# Tuning an antibody Fv against a PTS EIIA domain

This site posed a mixed chemical problem: greasy side chains lay among glutamates, lysines and asparagines, on a surface built mostly from helices and loops. A binder covering such a surface has to balance the benefit of burying hydrocarbon against the cost of stripping water from polar groups. The target was a PTS EIIA type-4 domain-containing protein from Bacillota, and the binder was an antibody Fv.

Target sequence: MEKRTIIACHGWLAEGFKSSLNLIVGEIPNLQTLNCFVTPEFDIEKSVEKIFSEPDIKNFDIYVFTDIMGGSVNNAFVKQLEKHSFHLFTNINLAMLIDHFLSHEDAEKLFEKIEKGEFRQIFCNHLLHDSSKWSVDDI

Starting Fv: VH: EVQLQQSGAELVRAGSSVKMSCKASGYTFTDFNMNWVKQRPGQGLEWIGYINPRKGKTKYNEKFKGKTTLTVDKSSSTAYMQLRSLTSEDSAVYFCARSNGTTRYLAMAYWGQGTTLTVSS VL: DIQMTQTTSSLSASLGDRVTISCRASQDVLNNLNWYQQKPDGTVKLLIYYLNILKSGVPSRFSGSGSGTDYSLTISNLEQEDIATYFCQQNFRGPVTFGGGTKLEIK

Predicted complex (target, then binder):
Amino acid sequence: MEKRTIIACHGWLAEGFKSSLNLIVGEIPNLQTLNCFVTPEFDIEKSVEKIFSEPDIKNFDIYVFTDIMGGSVNNAFVKQLEKHSFHLFTNINLAMLIDHFLSHEDAEKLFEKIEKGEFRQIFCNHLLHDSSKWSVDDI
Amino acid sequence: EVQLQQSGAELVRAGSSVKMSCKASGYTFTDFNMNWVKQRPGQGLEWIGYINPRKGKTKYNEKFKGKTTLTVDKSSSTAYMQLRSLTSEDSAVYFCARSNGTTRYLAMAYWGQGTTLTVSS
Amino acid sequence: DIQMTQTTSSLSASLGDRVTISCRASQDVLNNLNWYQQKPDGTVKLLIYYLNILKSGVPSRFSGSGSGTDYSLTISNLEQEDIATYFCQQNFRGPVTFGGGTKLEIK
């Protein structure tokens, strides 16, 4: 089943992700961005409902990536899980998105990578300044 | 309308096995995981496991590995739970409950009416 | 395993009251907290999922809140049909676990 990806974020962040992905990955088929709340007329609930109302939507393995856990964009897609089958991720970053487009793996594998921390934030100063003494007991 | 109809009450002897059913209707059976939950009298709810009806993949609470087997019949949209080597500790109400999808850890959106199991010595 | 604790096992309130039922997790569950209602006849229904999203058809007098390890279910105008036992449940990590339940009675 062919994948369809939706990146939905506050402001122009989703378009920013697309711009970076095009640079790193190249042209990406079946990618949709949703730039939320960029106009006063924007309605998140209607926009999300419109996506799942498209005639051929059930023909895709659907992946949705949102910016902030528990934010209005994330919650609007969480509500759609009552009616629709898709894979929903939040607190996204560029590394996760690159892996999604370059791997030929299913959603279960992406979830496993997230759980292992493959895309986690790293505080680089600890790696550079205190590499000799990393211990739970020293905290 | 989503409905989960469970099989009737069971009275069985200790040491035997039992298989109970959960017939689903009102949705595409293979789109959602089916969970099973145990409730002993006067006690809370205990998750047994789930089955992904599309792939047949199961996940069990470690407490119930070896005790339980979860299966499905796609053609009848029916989920089954078998309990083996029954003891009095297995006397409980057992629920089937449909999750909101096929990913691992979803809320249990729709519940069956429960099947009462009584294990006699 | 993530332990879910509801220290109040039984609660009495009057019709029209605002009632709060508490739940504590042994670790942060990142909004993966749900609330269920079990009526006296044994039927179980999902009320709230993903911390604070109401299941379709659930009255708006129910609300969920919390952060970190502390979570609450609030009923803002208690009605007779709200007599039930209420369970919190985490679905962040397996095994899925439930709180011990809080039985709500009308004075």
């Amino acid at each position: 089943m062919e994948k369809r990806t939706i990146i939905a974020c506050h402001g122009w962040l989703a378009e920013g992700f697309k711009s970076s992905l095009n640079l790193i990955v190249g042209e990406i088929p079946n990618l949709q961005t949703l730039n939320c709340f960029v106009t006063p007329e924007f309605d998140i609930e209607k926009s999300v409902e419109k996506i799942f109302s498209e005639p051929d939507i059930k023909n895709f393995d659907i992946y949705v990536f949102t910016d902030i856990m528990g934010g209005s964009v994330n919650n609007a897609f969480v509500k759609q899980l009552e009616k629709h089958s898709f894979h929903l991720f939040t607190n996204i970053n560029l590394a996760m998105l690159i892996d999604h487009f370059l791997s030929h793996e299913d959603a279960e594998k992406l979830f496993e990578k997230i759980e292992k921390g493959e895309f986690r934030q790293i505080f680089c100063n600890h790696l550079l300044h205190d590499s000799s003494k990393w211990s739970v007991d020293d905290i | 309308e989503v409905q989960l109809q469970q099989s009737g009450a069971e009275l069985v002897r200790a040491g035997s096995s039992v298989k109970m059913s959960c017939k689903a209707s009102g949705y595409t059976f293979t789109d959602f995981n089916m969970n099973w939950v145990k409730q002993r009298p006067g006690q809370g709810l205990e998750w047994i496991g789930y089955i992904n009806p599309r792939k047949g993949k199961t996940k069990y609470n470690e407490k119930f590995k070896g005790k339980t087997t979860l299966t499905v019949d796609k053609s009848s949209s029916t989920a089954y739970m078998q309990l083996r080597s029954l003891t009095s500790e297995d006397s409980a109400v057992y629920f089937c409950a449909r999750s909101n999808g096929t990913t691992r850890y979803l809320a249990m959106a729709y519940w069956g009416q429960g099947t009462t199991l009584t294990v006699s010595s | 395993d993530i332990q879910m604790t509801q220290t109040t096992s039984s609660l009495s309130a009057s019709l029209g009251d605002r009632v709060t039922i508490s739940c504590r997790a042994s670790q942060d569950v990142l909004n993966n907290l749900n609330w269920y209602q079990q009526k006296p006849d044994g039927t179980v229904k999902l009320l709230i999922y993903y911390l604070n999203i109401l299941k379709s058809g659930v009255p708006s007098r129910f609300s969920g809140s919390g952060s970190g390890t502390d979570y609450s279910l609030t009923i803002s105008n208690l009605e007779q049909e709200d007599i039930a036992t209420y369970f919190c449940q985490q679905n962040f990590r397996g095994p899925v676990t439930f709180g011990g339940g809080t039985k709500l009675e009308i004075k």

Every structure and binding outcome described here was computed, not measured. Residues are numbered sequentially along each chain, without an antibody numbering scheme.

## 1. Light-chain L30Y/Y49R

The light-chain L30Y/Y49R mutant was expected to be a weaker binder than the starting design, which remained the running best. Tyr30 lay against target Met69, as leucine had. Arg49 still rested on target Val78 and Glu82 but lacked the tyrosine's hydrogen bond to Glu82. The heavy chain gained contacts with target Glu82, His84 and Phe86, while its Lys57 lost a salt bridge to Glu108. Neither mutation could be blamed from this mutant alone.

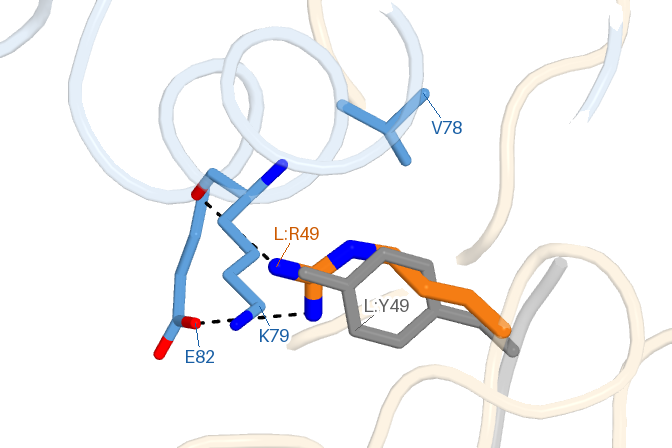
Light-chain Y49R beside target Val78, Lys79 and Glu82, with the old side chain gray, the new one orange and target residues blue. These views use one predicted model apiece and draw its polar contacts as dashes; a bond that most other predictions lack is treated as absent in the text.

## 2. Light-chain N31F

Light-chain N31F was expected to give a stronger binder and became the running best. Asn31, in CDR-L1, had only grazed target Met69 and Gly70, whereas phenylalanine settled against both. A flexible methionine beside a glycine probably offered a good seat for the ring. Elsewhere, target Glu108 lost its salt bridge with heavy-chain Lys57 and gained closer contact with heavy-chain Arg104.

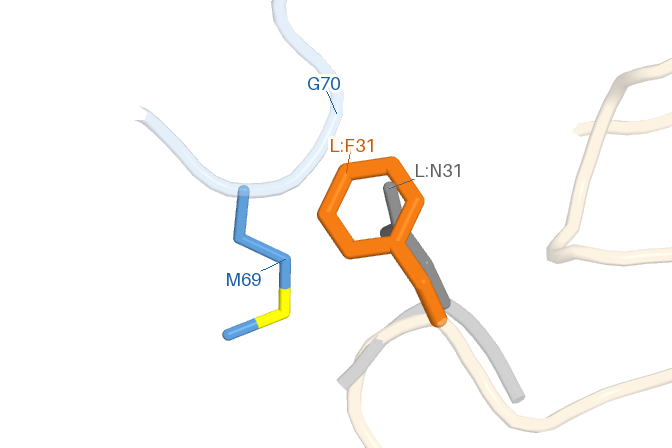
Light-chain N31F with target Met69 and Gly70.

## 3. Light-chain Y49P/F92M

With light-chain Y49P/F92M, a far weaker binder was expected. Framework residue Tyr49 had covered target Val78 and hydrogen-bonded to Glu82, while Phe92 in CDR-L3 had no consistent partner. Losing the tyrosine to a backbone-constraining proline was the likelier cause, but the mutant could not be placed reliably on the target.

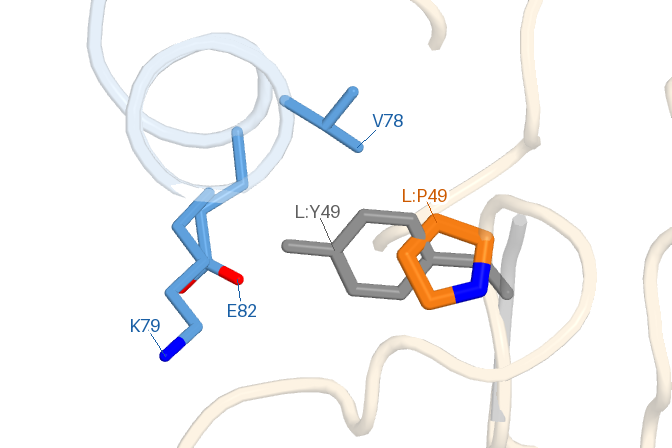
Light-chain Y49P with target Val78, Lys79 and Glu82.

## 4. Light-chain Y50A

The light-chain Y50A mutant was expected to be a much weaker binder. Tyr50, in CDR-L2, had leaned on Asn74 and Val78 of a target helix and hydrogen-bonded to Asn74. Alanine offered neither ring nor hydroxyl, and no dependable binding geometry emerged, suggesting that an anchor had been removed.

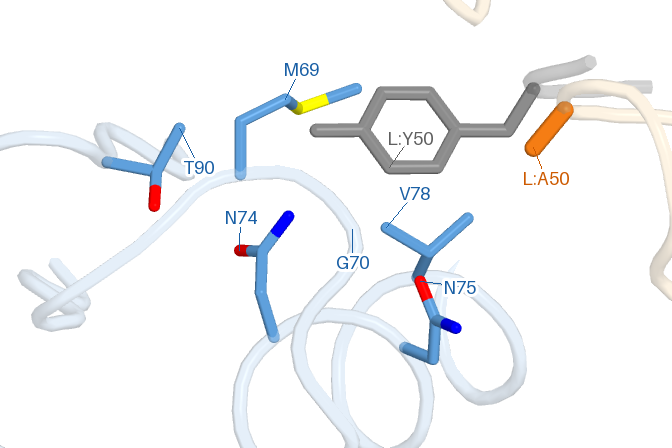
Light-chain Y50A with target Asn74, Asn75, Val78 and their neighbours.

## 5. Light-chain L30I/N52D

Light-chain L30I/N52D was expected to make the Fv a weaker binder. Ile30 preserved the contact with target Met69, while Asp52 gave up asparagine's faint touch on target Asn75. Such small differences did not explain the result, although a new negative charge near an acidic target may have been unhelpful.

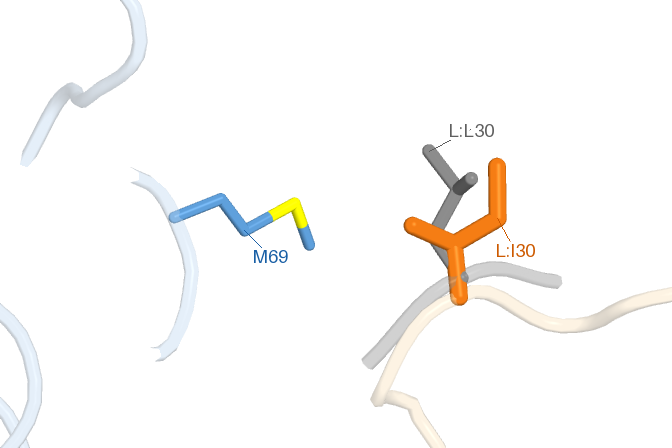
Light-chain L30I with target Met69.

## 6. Heavy-chain T103I/light-chain F31L

Combining heavy-chain T103I with light-chain F31L left expected binding about the same, so neither was kept. Thr103, in CDR-H3, had just reached target His87, and isoleucine fitted against both His87 and Ala107. Light-chain Leu31 held target Met69 but let go of Gly70. A gain may have cancelled a loss, or both may have mattered little.

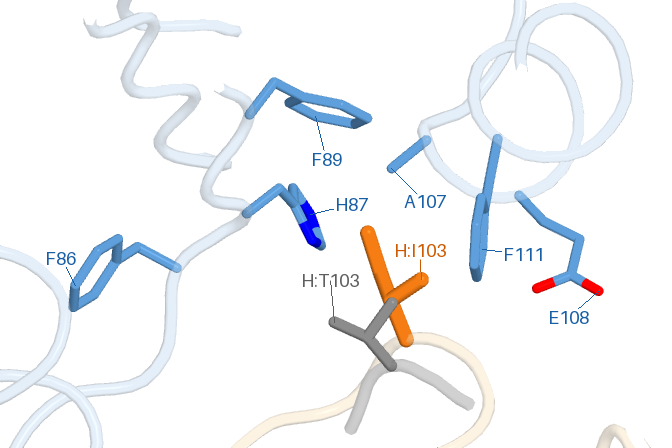
Heavy-chain T103I with target His87, Ala107 and surrounding residues.

## 7. Heavy-chain F32L/light-chain Y50A

A far weaker binder was expected from heavy-chain F32L together with light-chain Y50A. Their original rings had contacted target His84 and the Asn74 and Val78 patch, respectively, and the mutant gave no trustworthy complex. Because Y50A had been so damaging alone, this said little about F32L.

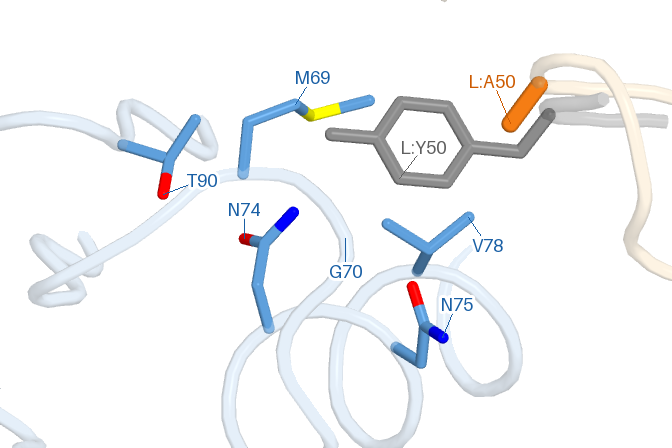
Light-chain Y50A in the double mutant, near target Asn74, Asn75 and Val78.

## 8. Light-chain F31E

Light-chain F31E was expected to produce a much weaker binder. The ring covering target Met69 and Gly70 was gone, and the Fv's placement became uncertain. Phenylalanine had improved on asparagine here, and leucine had been tolerated in a double mutant, so this spot apparently preferred a nonpolar side chain. A carboxylate would be costly to bury there.

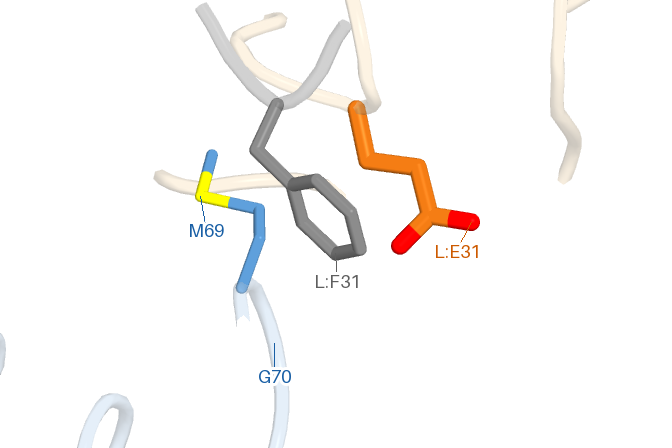
Light-chain F31E with target Met69 and Gly70.

## 9. Light-chain Y50L

The Fv carrying light-chain Y50L was expected to be a far weaker binder. As with alanine, no reliable complex was predicted. Hydrophobicity alone seemed insufficient against target Asn74 and Val78, which probably called for tyrosine's flat ring, its hydrogen bond or both.

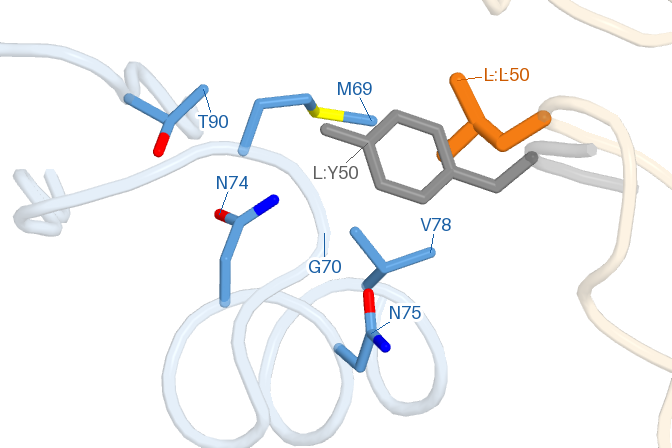
Light-chain Y50L with target Asn74, Asn75, Val78 and nearby residues.

## 10. Heavy-chain R104S

Heavy-chain R104S was expected to bind about as well as the running best and was not retained. Arg104, in CDR-H3, had formed salt bridges with target Glu108, Glu112 and Glu115, whereas serine merely brushed Phe111. Surface salt bridges often barely repay the cost of desolvating and ordering their side chains, which may be why these were dispensable.

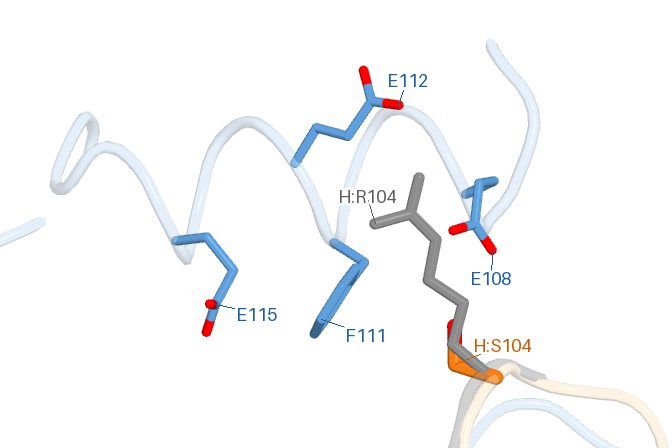
Heavy-chain R104S with target Glu108, Phe111, Glu112 and Glu115.

## 11. Light-chain L30Y

On its own, light-chain L30Y made no real difference to expected binding and was dropped. Tyrosine contacted target Met69 just as leucine had. That pointed toward Y49R as the liability in the first mutant, though the background now included N31F.

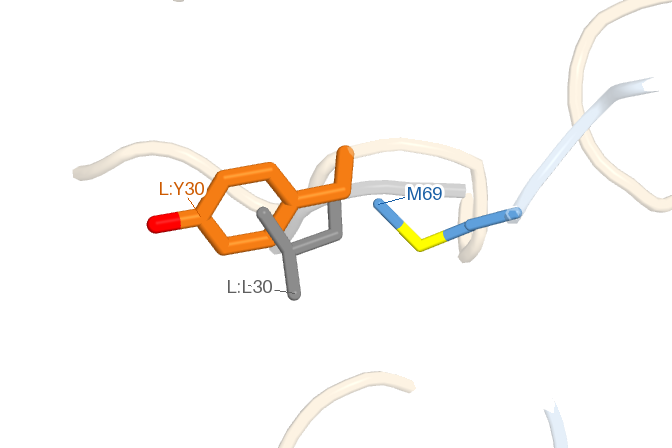
Light-chain L30Y with target Met69.

## 12. Heavy-chain F32M/Y110F

Heavy-chain F32M/Y110F was expected to yield a much weaker binder. Phe32, in CDR-H1, had rested against target His84, while Tyr110 in CDR-H3 had no persistent target contact. The mutant's position was too uncertain to interpret. Loss of the ring against histidine was a plausible cause, but an indirect effect on CDR-H3 could not be excluded.

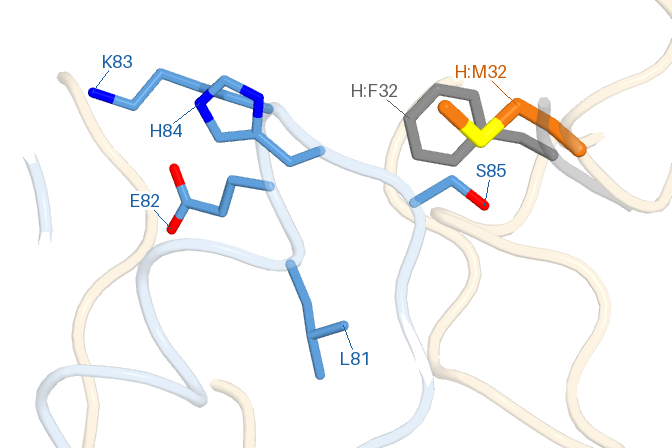
Heavy-chain F32M with the target stretch from Leu81 to Ser85.

## 13. Heavy-chain R98Y

The heavy-chain R98Y mutant was expected to be a comparable binder, and the running best stood. Arg98, at the base of CDR-H3, had hydrogen-bonded to the backbone of target Glu82, a residue that tyrosine hardly reached. Heavy-chain Asn100 gained hydrogen bonds to the target backbone at Leu81 and His84, and heavy-chain Thr102 met target Ser85. Meanwhile, heavy-chain Arg104 lost its salt bridges to target Glu112 and Glu115. The loop seemed to have traded contacts of similar worth.

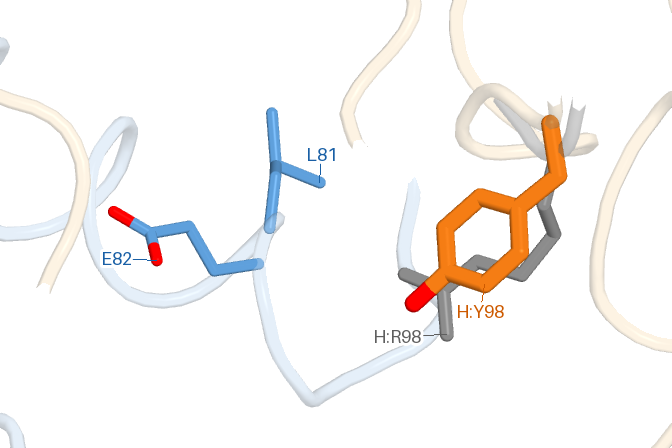
Heavy-chain R98Y with target Leu81 and Glu82.

## 14. Heavy-chain N100L

With heavy-chain N100L, a stronger binder was expected, and the mutation joined light-chain N31F in the running best. Asn100, in CDR-H3, had contacted target Leu81, and leucine extended that contact to Glu82. A nonpolar side chain probably matched Leu81 and the hydrocarbon stem of Glu82 better than an amide did.

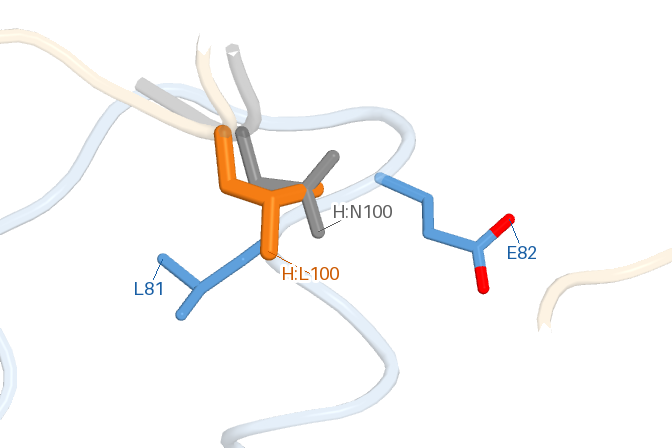
Heavy-chain N100L with target Leu81 and Glu82.

## 15. Heavy-chain L100S/light-chain F92S

Heavy-chain L100S paired with light-chain F92S was expected to give a weaker binder. Ser100 kept target Leu81 but lost Glu82, which also slipped away from light-chain Lys55. A new salt bridge linked heavy-chain Lys55 to target Asp106. The result fitted a preference for nonpolar bulk at heavy-chain position 100, although F92S could have acted indirectly despite having no stable target contact before or after.

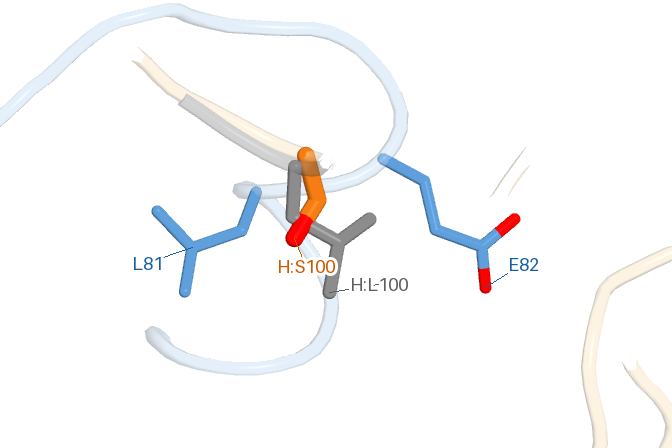
Heavy-chain L100S with target Leu81 and Glu82.

## 16. Light-chain L30S/N32F

The light-chain L30S/N32F mutant was expected to be a far stronger binder and became the running best. Ser30 largely relinquished target Met69, while Phe32 engaged it from a position where asparagine had made no lasting contact. The methionine now met adjacent phenylalanines, and sulfur generally pairs well with aromatic rings.

Across the interface, the backbone of heavy-chain Gly101 gained hydrogen bonds to target Ser85 and the backbones of Leu81 and Phe86, while heavy-chain Arg104 lost its bridge to target Glu112. The new ring and the backbone pairing may both have helped, but neither mutation was tested alone.

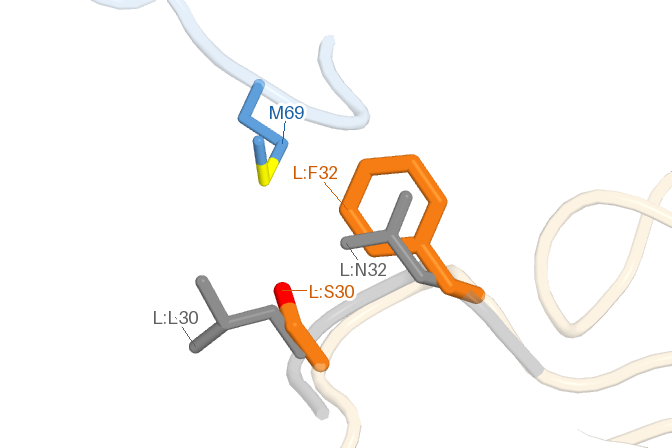
Light-chain L30S/N32F with target Met69.

## 17. Light-chain Y49K

Light-chain Y49K was expected to make a far weaker binder. Lysine still lay against target Val78 and Glu82, and it replaced the hydrogen bond to Glu82 with a salt bridge. However, light-chain Tyr50 and Lys55 lost their close fit against target Asn74 and Glu82, respectively. Consistent with the arginine and proline mutants, the tyrosine ring seemed to support this patch in a way that charge pairing could not replace.

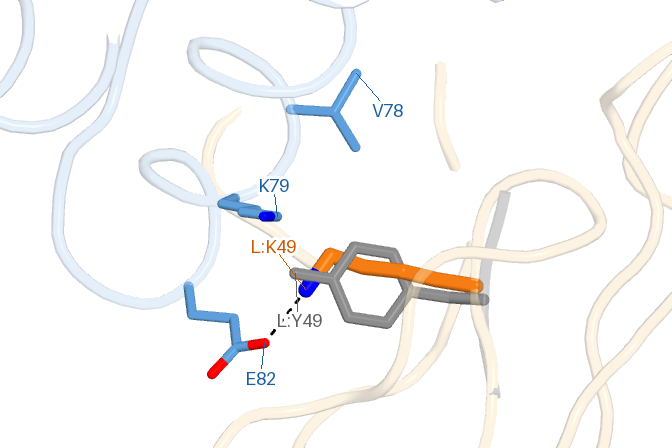
Light-chain Y49K with target Val78, Lys79 and Glu82.

## The final design and what the target wanted

The best design overall was mutant 16, carrying heavy-chain N100L and light-chain L30S/N31F/N32F. It was expected to be a far stronger binder than the starting Fv, and its interface was predicted with confidence.

Final Fv: VH: EVQLQQSGAELVRAGSSVKMSCKASGYTFTDFNMNWVKQRPGQGLEWIGYINPRKGKTKYNEKFKGKTTLTVDKSSSTAYMQLRSLTSEDSAVYFCARSLGTTRYLAMAYWGQGTTLTVSS VL: DIQMTQTTSSLSASLGDRVTISCRASQDVSFFLNWYQQKPDGTVKLLIYYLNILKSGVPSRFSGSGSGTDYSLTISNLEQEDIATYFCQQNFRGPVTFGGGTKLEIK

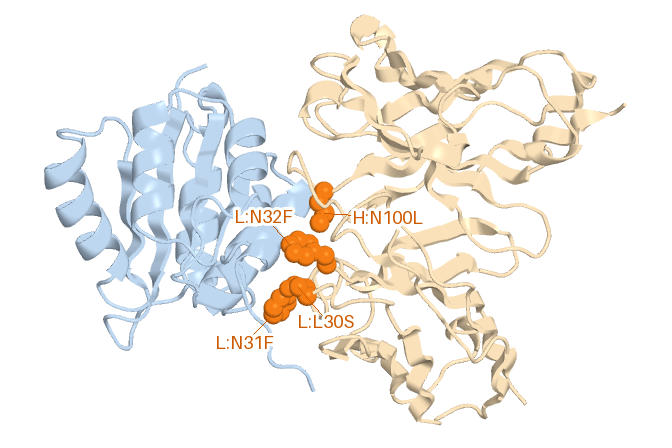
The whole final complex, with the target pale blue, the binder pale orange and side chains that differ from the start as orange spheres.

The predictions favored aromatic side chains on the light chain: Tyr49 and Tyr50 against the target helix bearing Asn74, Val78 and Glu82, and Phe31 and Phe32 against the target's Met69 loop. With those phenylalanines present, serine sufficed at light-chain position 30. On the heavy chain, they favored nonpolar Leu100 against target Leu81 and Glu82, accompanied in the best model by backbone hydrogen bonds from heavy-chain Gly101. Heavy-chain Phe32, beside target Lys83 and His84, also looked worth keeping, though it was only changed in double mutants.

The predictions argued against replacing either of those light-chain tyrosines, putting an acid against target Met69 and Gly70, or using a small polar residue at heavy-chain position 100. Salt bridges to the target's glutamates earned little, and the modelled preference was for well-fitted rings and hydrocarbon, supported by hydrogen bonds.